Target, an FHA domain-containing protein from Actinoplanes (possibly a single domain of it): MPTLTAPPAVATPVTGQWTATIAADRAYFEENAIEGVTFPAEAPERTVTLPAPQVRIGRRSTSKGTDPEIDLADSDPGVSHSHALLTLSVDGVWLVSDLGSTNGTYLNAEQQPLGAGQTRQLKGGDQVHVGAWTTITLHAP

Starting design, an 85-residue minibinder: SLEEEEEEEDEDAYEDFRANLYRILEHFAELLGDGNLSEEERREIEERLEKSLARHFSNYRRGMKIRQAQHQRNRELYRALRRAQ

This is the structural model for those sequences.
Amino acid sequence: MPTLTAPPAVATPVTGQWTATIAADRAYFEENAIEGVTFPAEAPERTVTLPAPQVRIGRRSTSKGTDPEIDLADSDPGVSHSHALLTLSVDGVWLVSDLGSTNGTYLNAEQQPLGAGQTRQLKGGDQVHVGAWTTITLHAP
Amino acid sequence: SLEEEEEEEDEDAYEDFRANLYRILEHFAELLGDGNLSEEERREIEERLEKSLARHFSNYRRGMKIRQAQHQRNRELYRALRRAQ
């Protein structure tokens, strides 16, 4: 059958929810210069709805007890198990912080990764860079 | 417990640091094992290795500082909650 009715693959928020697009980003990969990894030939983009109030970004591990909402275990070897955290504040603003990652968390075009005590506000269109090549782009409702 | 979770976070970070260190060293051992390298090519690879290692250690220290700050904040929050009871 050439026509199939499927649920929307792109997560359009039902009401007031943010989404994030997760993709391999060659510009970030080349600037980040992590040695010993090769940019993937195929890396499908995906879009997810951000569940309140927290979204963990990292690699799942049964032995470590990590189960992040944005799980990059199969897609980016440079992402830590507990890499970064997105938090919805009481004011309705999404925030990003680094959880002690090995390779850092970078916001937009910033050259320095997020450091201790740094929690940054996110706006629609902001990009969070983690691991060897992963960019997470935030979309406001 | 909070102490167990924090210890597991530190152990996980060290294991990740160690695995990444081995990946870096194996990659550069392969590059430096090429018998056809010129002196200039060898020097360039050695400089890349030195920079890669320096960055890797710097990143590990940065992660430790982040986790230490989180652990200290958790202690202060716990104390504040006890005082409110």

The site consists mostly of target loops, met by two binder helices. On helix 1, binder Asp12 and Glu15 lie against target Lys64, and binder Asp16 pairs with target Arg59. Further along, binder Arg23, His27 and Phe28 meet the target loop from Glu35 to Val37. On helix 2, binder Arg48 and Arg55 reach target Glu35 and Asn32, while binder Arg62, Ile66 and Arg67 cover target residues between Asp98 and Ala116.

All structures and outcomes here are computed, from comparisons of predicted interfaces, rather than measured. Each mutant is built on and compared with the current lead, initially the starting design.

## Mutant 1: D16R/R62G

What is the predicted binding consequence of D16R/R62G?

Result: A large decline, and neither substitution is kept. In the lead, binder Asp16 forms a salt bridge with target Arg59, while binder Arg62 forms one with target Asp98, hydrogen-bonds to Ser101 and rests on Pro113. The mutant cannot be placed reliably on the target. Charge repulsion at position 16 and the loss of a side chain at 62 are both plausible causes.

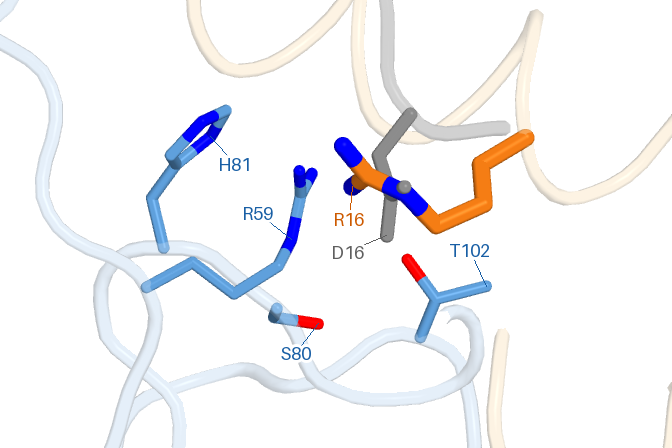
D16R near target Arg59, Ser80, His81 and Thr102, with the old side chain gray, the new one orange and target residues blue. Dashes in these pictures mark polar contacts in a single prediction; the text counts only contacts that most of the models share.

## Mutant 2: A13L

What is the expected binding outcome of A13L?

Result: Probably unchanged binding. Binder Ala13, on helix 1, only grazes target Thr102, whereas leucine is long enough to pack against it. Elsewhere, binder His27 gains a hydrogen bond to target Glu35, and binder Arg67 settles against target Gly100. The added contact brings no clear benefit, so alanine stays.

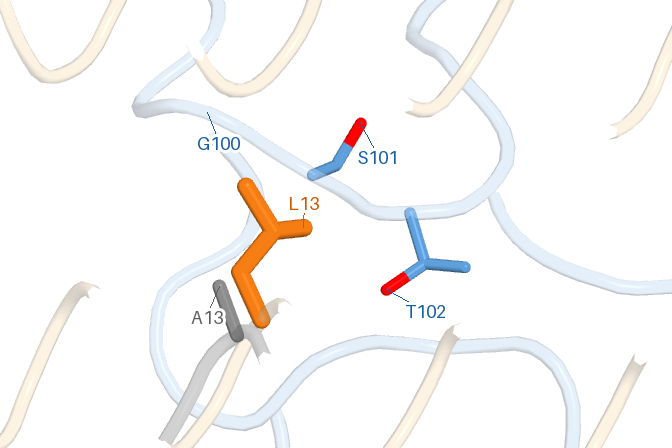
A13L beside target Gly100, Ser101 and Thr102.

## Mutant 3: D16N/F17Y

Would D16N/F17Y be predicted to mature affinity?

Result: No, it erodes predicted affinity, and the pair is dropped. Asparagine has roughly the shape of aspartate without its charge. Binder Asn16 loses the salt bridge to target Arg59 and only brushes Arg59, Ser80 and Thr102. Binder Phe17 has no lasting target contact, and tyrosine there just reaches target Thr102. The lost charge is the likelier cause, although the two substitutions are not separated.

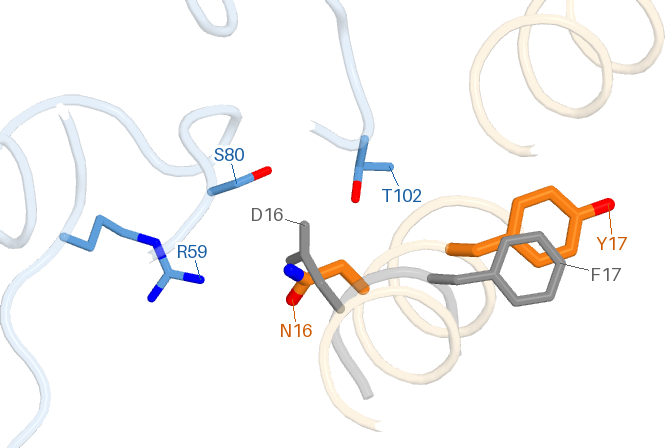
D16N/F17Y with target Arg59, Ser80 and Thr102.

## Mutant 4: I66T

After I66T, does modelled binding to the target go down?

Result: Yes, it goes down, so isoleucine stays. Binder Ile66, on helix 2, lies across target Asp98, Leu99, Gly100, Gly115 and Ala116. The smaller, more polar threonine no longer packs against Asp98 or Gly115. New hydrogen bonds elsewhere, including one from binder Arg55 to target Tyr106, do not compensate. This patch seems to prefer a nonpolar side chain large enough to span both target loops.

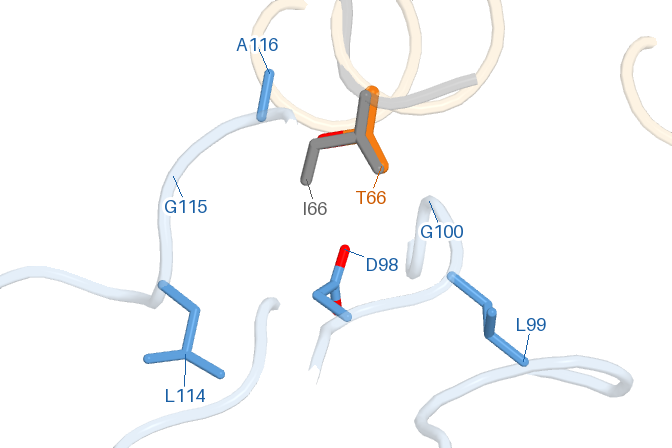
I66T among target Asp98, Leu99, Gly100, Gly115 and Ala116.

## Mutant 5: D12F

What is the predicted binding consequence of D12F?

Result: Decline. Binder Asp12 lies against target Lys64 and His81 and hydrogen-bonds to the histidine. Phenylalanine keeps that packing and extends it to target Ser61 and Thr66, but gives up the hydrogen bond. The rigid ring may fit too awkwardly to repay the loss, even though it touches more of the target. The substitution is discarded.

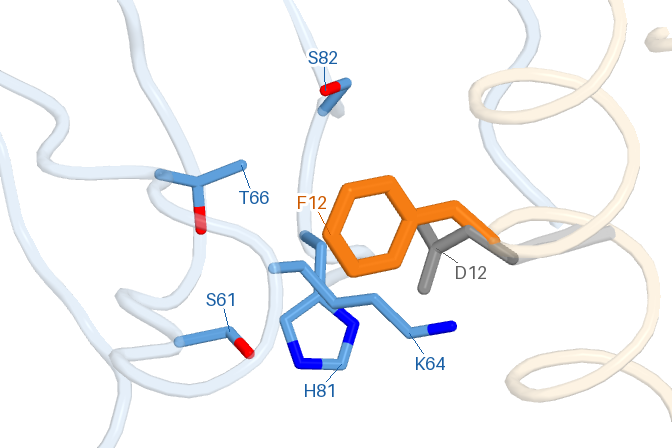
D12F with target Ser61, Lys64, Thr66 and His81.

## Mutant 6: A69V

What binding outcome is expected from A69V?

Result: Probably improved binding, and this mutant becomes the current lead. Binder Ala69, about a helical turn beyond Ile66, scarcely reaches target Ala116. Valine packs against it, plausibly extending the nonpolar patch around binder Ile66. Other contacts shift too: binder Lys65 leans on target Ala116, binder His27 hydrogen-bonds to target Glu35, and binder Arg62 loses its salt bridge with target Asp98.

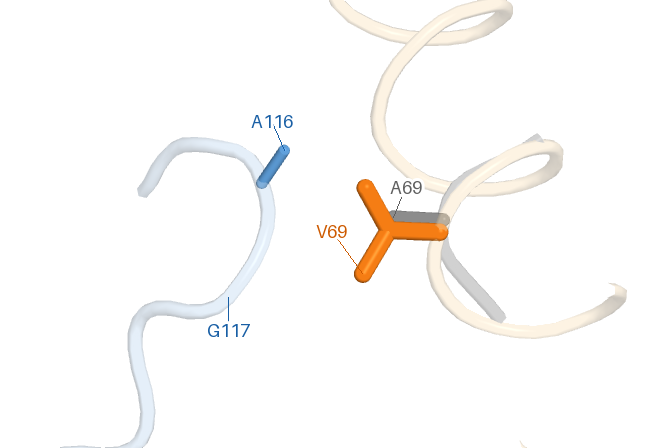
A69V next to target Ala116 and Gly117.

## Mutant 7: D16S/R48Q

Would D16S/R48Q count as affinity-maturing in the predictions?

Result: No, it erodes predicted affinity sharply and is not kept. In the current lead, binder Asp16 touches and hydrogen-bonds to target Thr102, and serine retains only the packing. Binder Arg48 forms a salt bridge with target Glu35, whereas neutral glutamine holds no steady contact. Binder His27 also loses its hydrogen bond to target Glu35 and its packing against Gly36. Polar contacts are lost in separate parts of the site, so either substitution could be responsible.

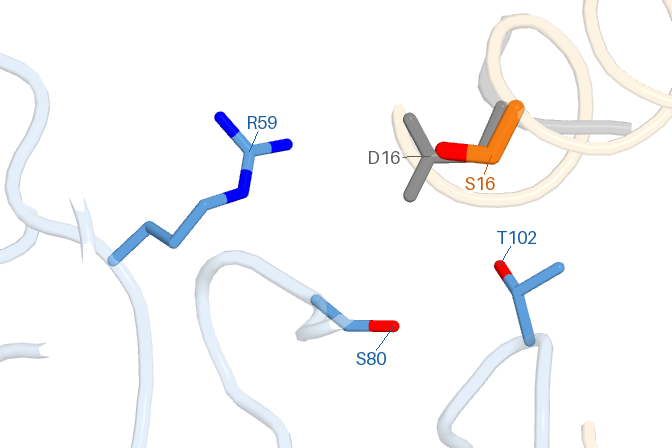
D16S with target Arg59, Ser80 and Thr102.

## Mutant 8: R62Q

Does computed binding go down after R62Q?

Result: Yes, it goes down, and arginine is retained. Binder Arg62 hydrogen-bonds to the backbone of target Ser101 and lies along Pro113 and Gly115. Glutamine keeps only the Gly115 contact, and binder Asp16 also loses its hydrogen bond to target Thr102. Since this lead already lacks the salt bridge to target Asp98, arginine's value probably lies in its reach and its ability to donate a hydrogen bond at that distance.

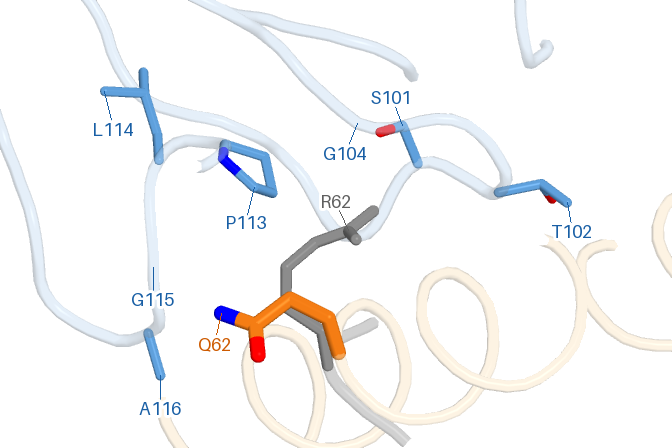
R62Q near target Ser101, Pro113 and Gly115.

## Mutant 9: R55W

What effect is R55W predicted to have on binding?

Result: None. Binder Arg55, on helix 2, hydrogen-bonds to target Asn32 and Tyr106. Tryptophan gives up those bonds and rests against target Ile34 instead. Nonpolar packing appears to make up roughly for the polar contacts it replaces. With no clear gain, the current lead keeps arginine.

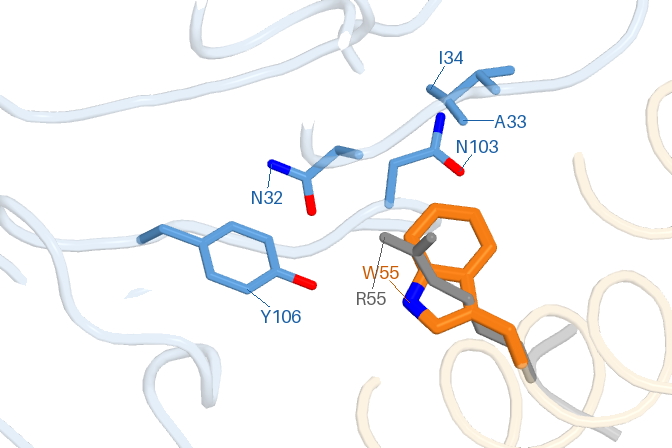
R55W with target Asn32, Ile34 and Tyr106.

## Mutant 10: D12L

What is the expected binding outcome of D12L?

Result: Probably improved binding, so D12L joins A69V in the current lead. Binder Asp12 has a salt bridge to target Lys64 and a hydrogen bond to His81. Leucine can make neither, yet still packs against both residues. One turn away, binder Asp16 leaves target Thr102 to lie against Ser80 and hydrogen-bond to the backbone and side chain of His81. Binder Lys65 meanwhile eases off target Ala116.

Leucine may suit the lysine's hydrocarbon stem and the histidine ring better than the bulkier phenylalanine does, while freeing target His81 to bond with binder Asp16.

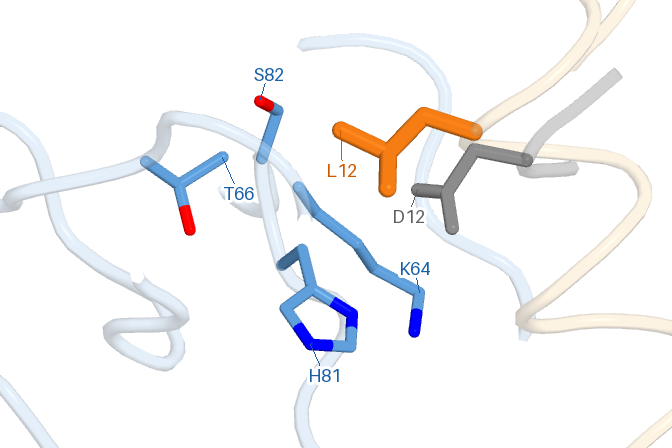
D12L beside target Lys64, Thr66, His81 and Ser82.

## Mutant 11: N59Y/G63L

Is N59Y/G63L predicted to be an affinity-maturing change?

Result: No, predicted affinity falls steeply, and the current lead stands. On helix 2, binder Asn59 skims target Ser101, Thr102 and Asn103, and binder Gly63 skims target Gly100 and Ser101. The mutant has no dependable bound arrangement from which to read new contacts. The helix may pass too close to this loop to accommodate larger side chains, though either substitution alone could be the cause.

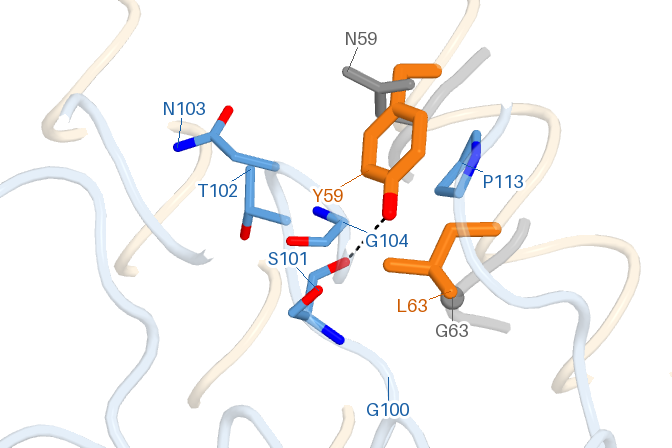
N59Y/G63L facing target Gly100, Ser101, Thr102 and Asn103.

## Mutant 12: D16N/K65M

After D16N/K65M, is binding expected to go down?

Result: Yes, by a large margin, so neither substitution is kept. Binder Asp16 now combines a salt bridge to target Arg59 with hydrogen bonds to His81 and packing against Ser80 and His81. Binder Lys65 only brushes target Ala116. The mutant's position on the target is uncertain. Suspicion falls mainly on neutralizing the well-connected aspartate, which agrees with the earlier D16N pair, but K65M may contribute.

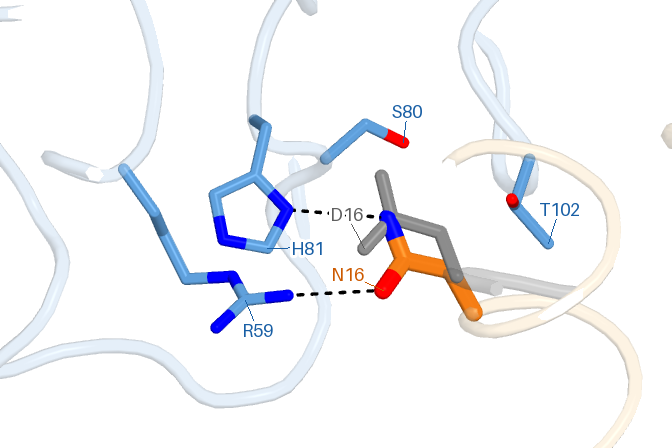
D16N with target Arg59, Ser80, His81 and Thr102.

## Mutant 13: F17H/R62I

Briefly, what is the computed binding consequence of F17H/R62I?

Result: A large decline, and the pair is discarded. Binder Phe17 makes only glancing contact with target Thr102, whereas binder Arg62 bonds to the backbone of target Ser101 and rests on Pro113. No convincing complex emerges for the mutant. Isoleucine lacks arginine's reach and hydrogen-bond donors, so the outcome fits R62Q, although a cost from histidine cannot be excluded.

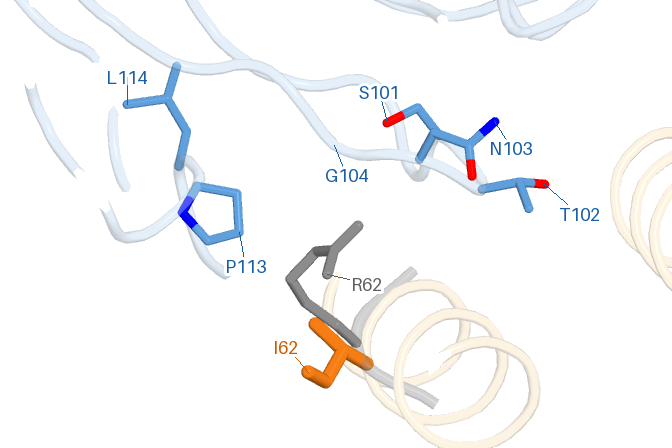
R62I, laid onto the current lead's pose, near target Ser101, Thr102 and Pro113.

## Mutant 14: K65F

What should be expected of binding after K65F?

Result: Probably unchanged binding. Binder Lys65, on helix 2, hardly meets target Ala116, while phenylalanine lays its ring against it. An alanine offers little surface and binder Ile66 and Val69 are already nearby, which may be why the extra contact counts for little. The current lead is unchanged.

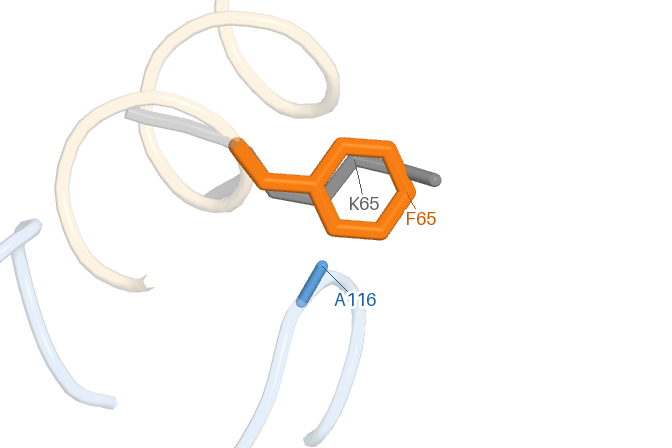
K65F beside target Ala116.

## Mutant 15: E44A

Would E44A be expected to mature affinity?

Result: No, predicted affinity stays flat. Neither glutamate nor alanine at binder position 44, on helix 2, keeps up any contact with the target. Both suit a helix, and this charge appears dispensable. The substitution is not carried forward.

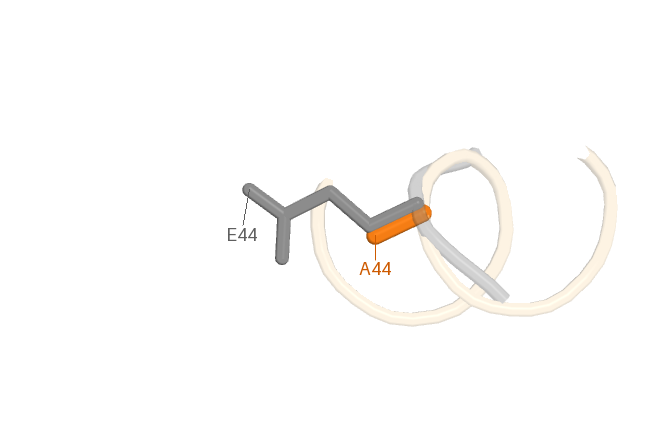
E44A, with no target residue close enough to be drawn.

## Mutant 16: M64Q/K65F

Does modelled binding go down after M64Q/K65F?

Result: No, it goes up instead, and both substitutions enter the current lead. Binder Phe65 again packs against target Ala116, which lysine only grazes. Binder position 64 has no steady target contact as either methionine or glutamine. Further away, binder Arg55 gains a hydrogen bond to the backbone of target Ala33.

Because K65F alone makes no clear difference to the same lead, M64Q seems to matter, by itself or together with the phenylalanine. The contacts at position 64 do not explain how.

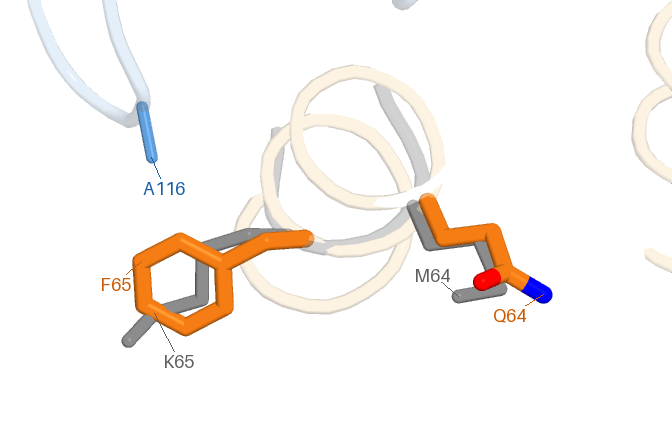
M64Q/K65F with target Ala116.

## Mutant 17: L12K

What does L12K do to predicted binding?

Result: A large decline, so leucine stays. Like binder Leu12, lysine packs against target Lys64 and His81, and it even adds a hydrogen bond to Thr66. However, it places a positive charge beside target Lys64, and repulsion may outweigh the new bond. Binder Arg55 also loses its hydrogen bond to the backbone of target Ala33.

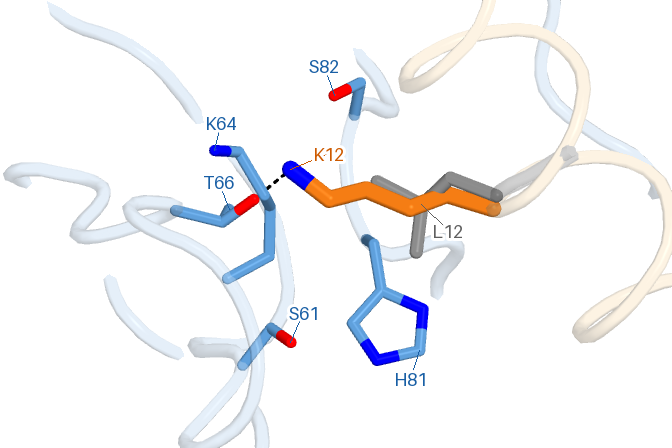
L12K among target Ser61, Lys64, Thr66 and His81.

## Mutant 18: R83Q

What is the expected binding outcome of R83Q?

Result: Probably unchanged binding. Binder Arg83 sits near the end of helix 2, and neither it nor the glutamine engages the target steadily. Removing a charge here seems to matter little, and the substitution is not adopted.

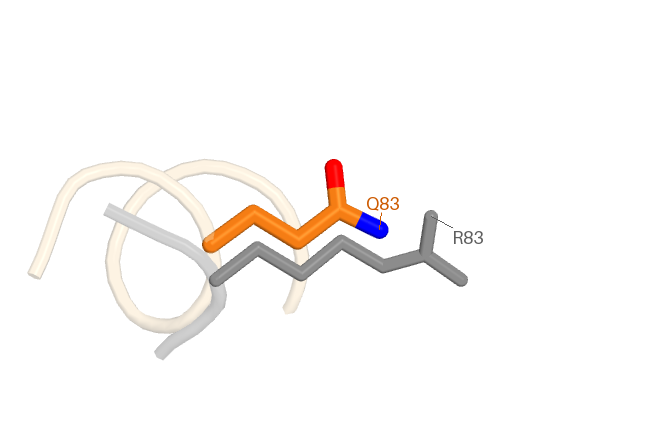
R83Q, with no target residue near enough to show.

## The final design

The best design is mutant 16, which carries D12L/M64Q/K65F/A69V and is predicted to bind far better than the starting design, with a confidently modelled interface.

Final sequence: SLEEEEEEEDELAYEDFRANLYRILEHFAELLGDGNLSEEERREIEERLEKSLARHFSNYRRGQFIRQVQHQRNRELYRALRRAQ

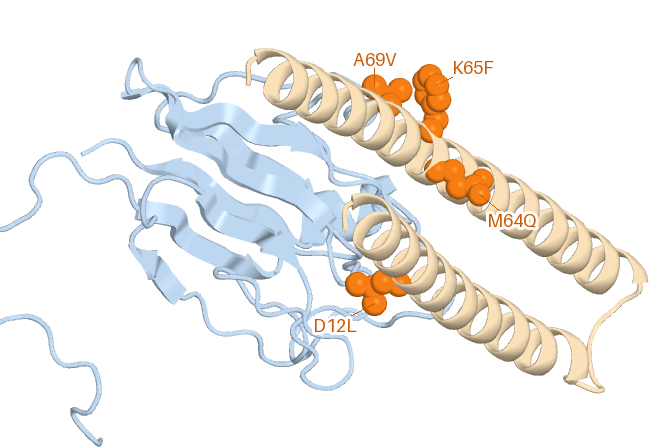
The whole final complex, with the target pale blue, the binder pale orange and the side chains that differ from the start as orange spheres.

## What this target wants

On helix 1, the predictions favor leucine at binder position 12, against target Lys64 and His81. Aspartate does less well there, and phenylalanine and especially lysine are best avoided. They also favor aspartate at position 16, for target Arg59 and His81. Every mutant replacing it fares worse, although each carries a second substitution.

On helix 2, they favor the long arginine at position 62, near target Pro113, and nonpolar side chains around target Ala116: isoleucine over threonine at 66, and valine over alanine at 69. Phenylalanine at 65 accompanies a predicted gain only when paired with glutamine at 64. Keeping binder Arg48 opposite target Glu35 and avoiding bulk at binder positions 59 and 63 both look prudent, on the evidence of paired substitutions. Position 55 accepts either arginine's hydrogen bonds or tryptophan's packing, while the substitutions at 13, 44 and 83 make little difference.

The remaining modelled contacts are untested by substitution: binder Glu15 with target Lys64, binder Arg23, His27 and Phe28 along target Glu35 to Val37, and binder Arg67 with the backbone of target Gly100. Overall, the predictions favor keeping the charged anchors at 16, 48 and 62, adding moderately sized nonpolar side chains at 12 and 69, and avoiding positive charge opposite target Arg59 and Lys64.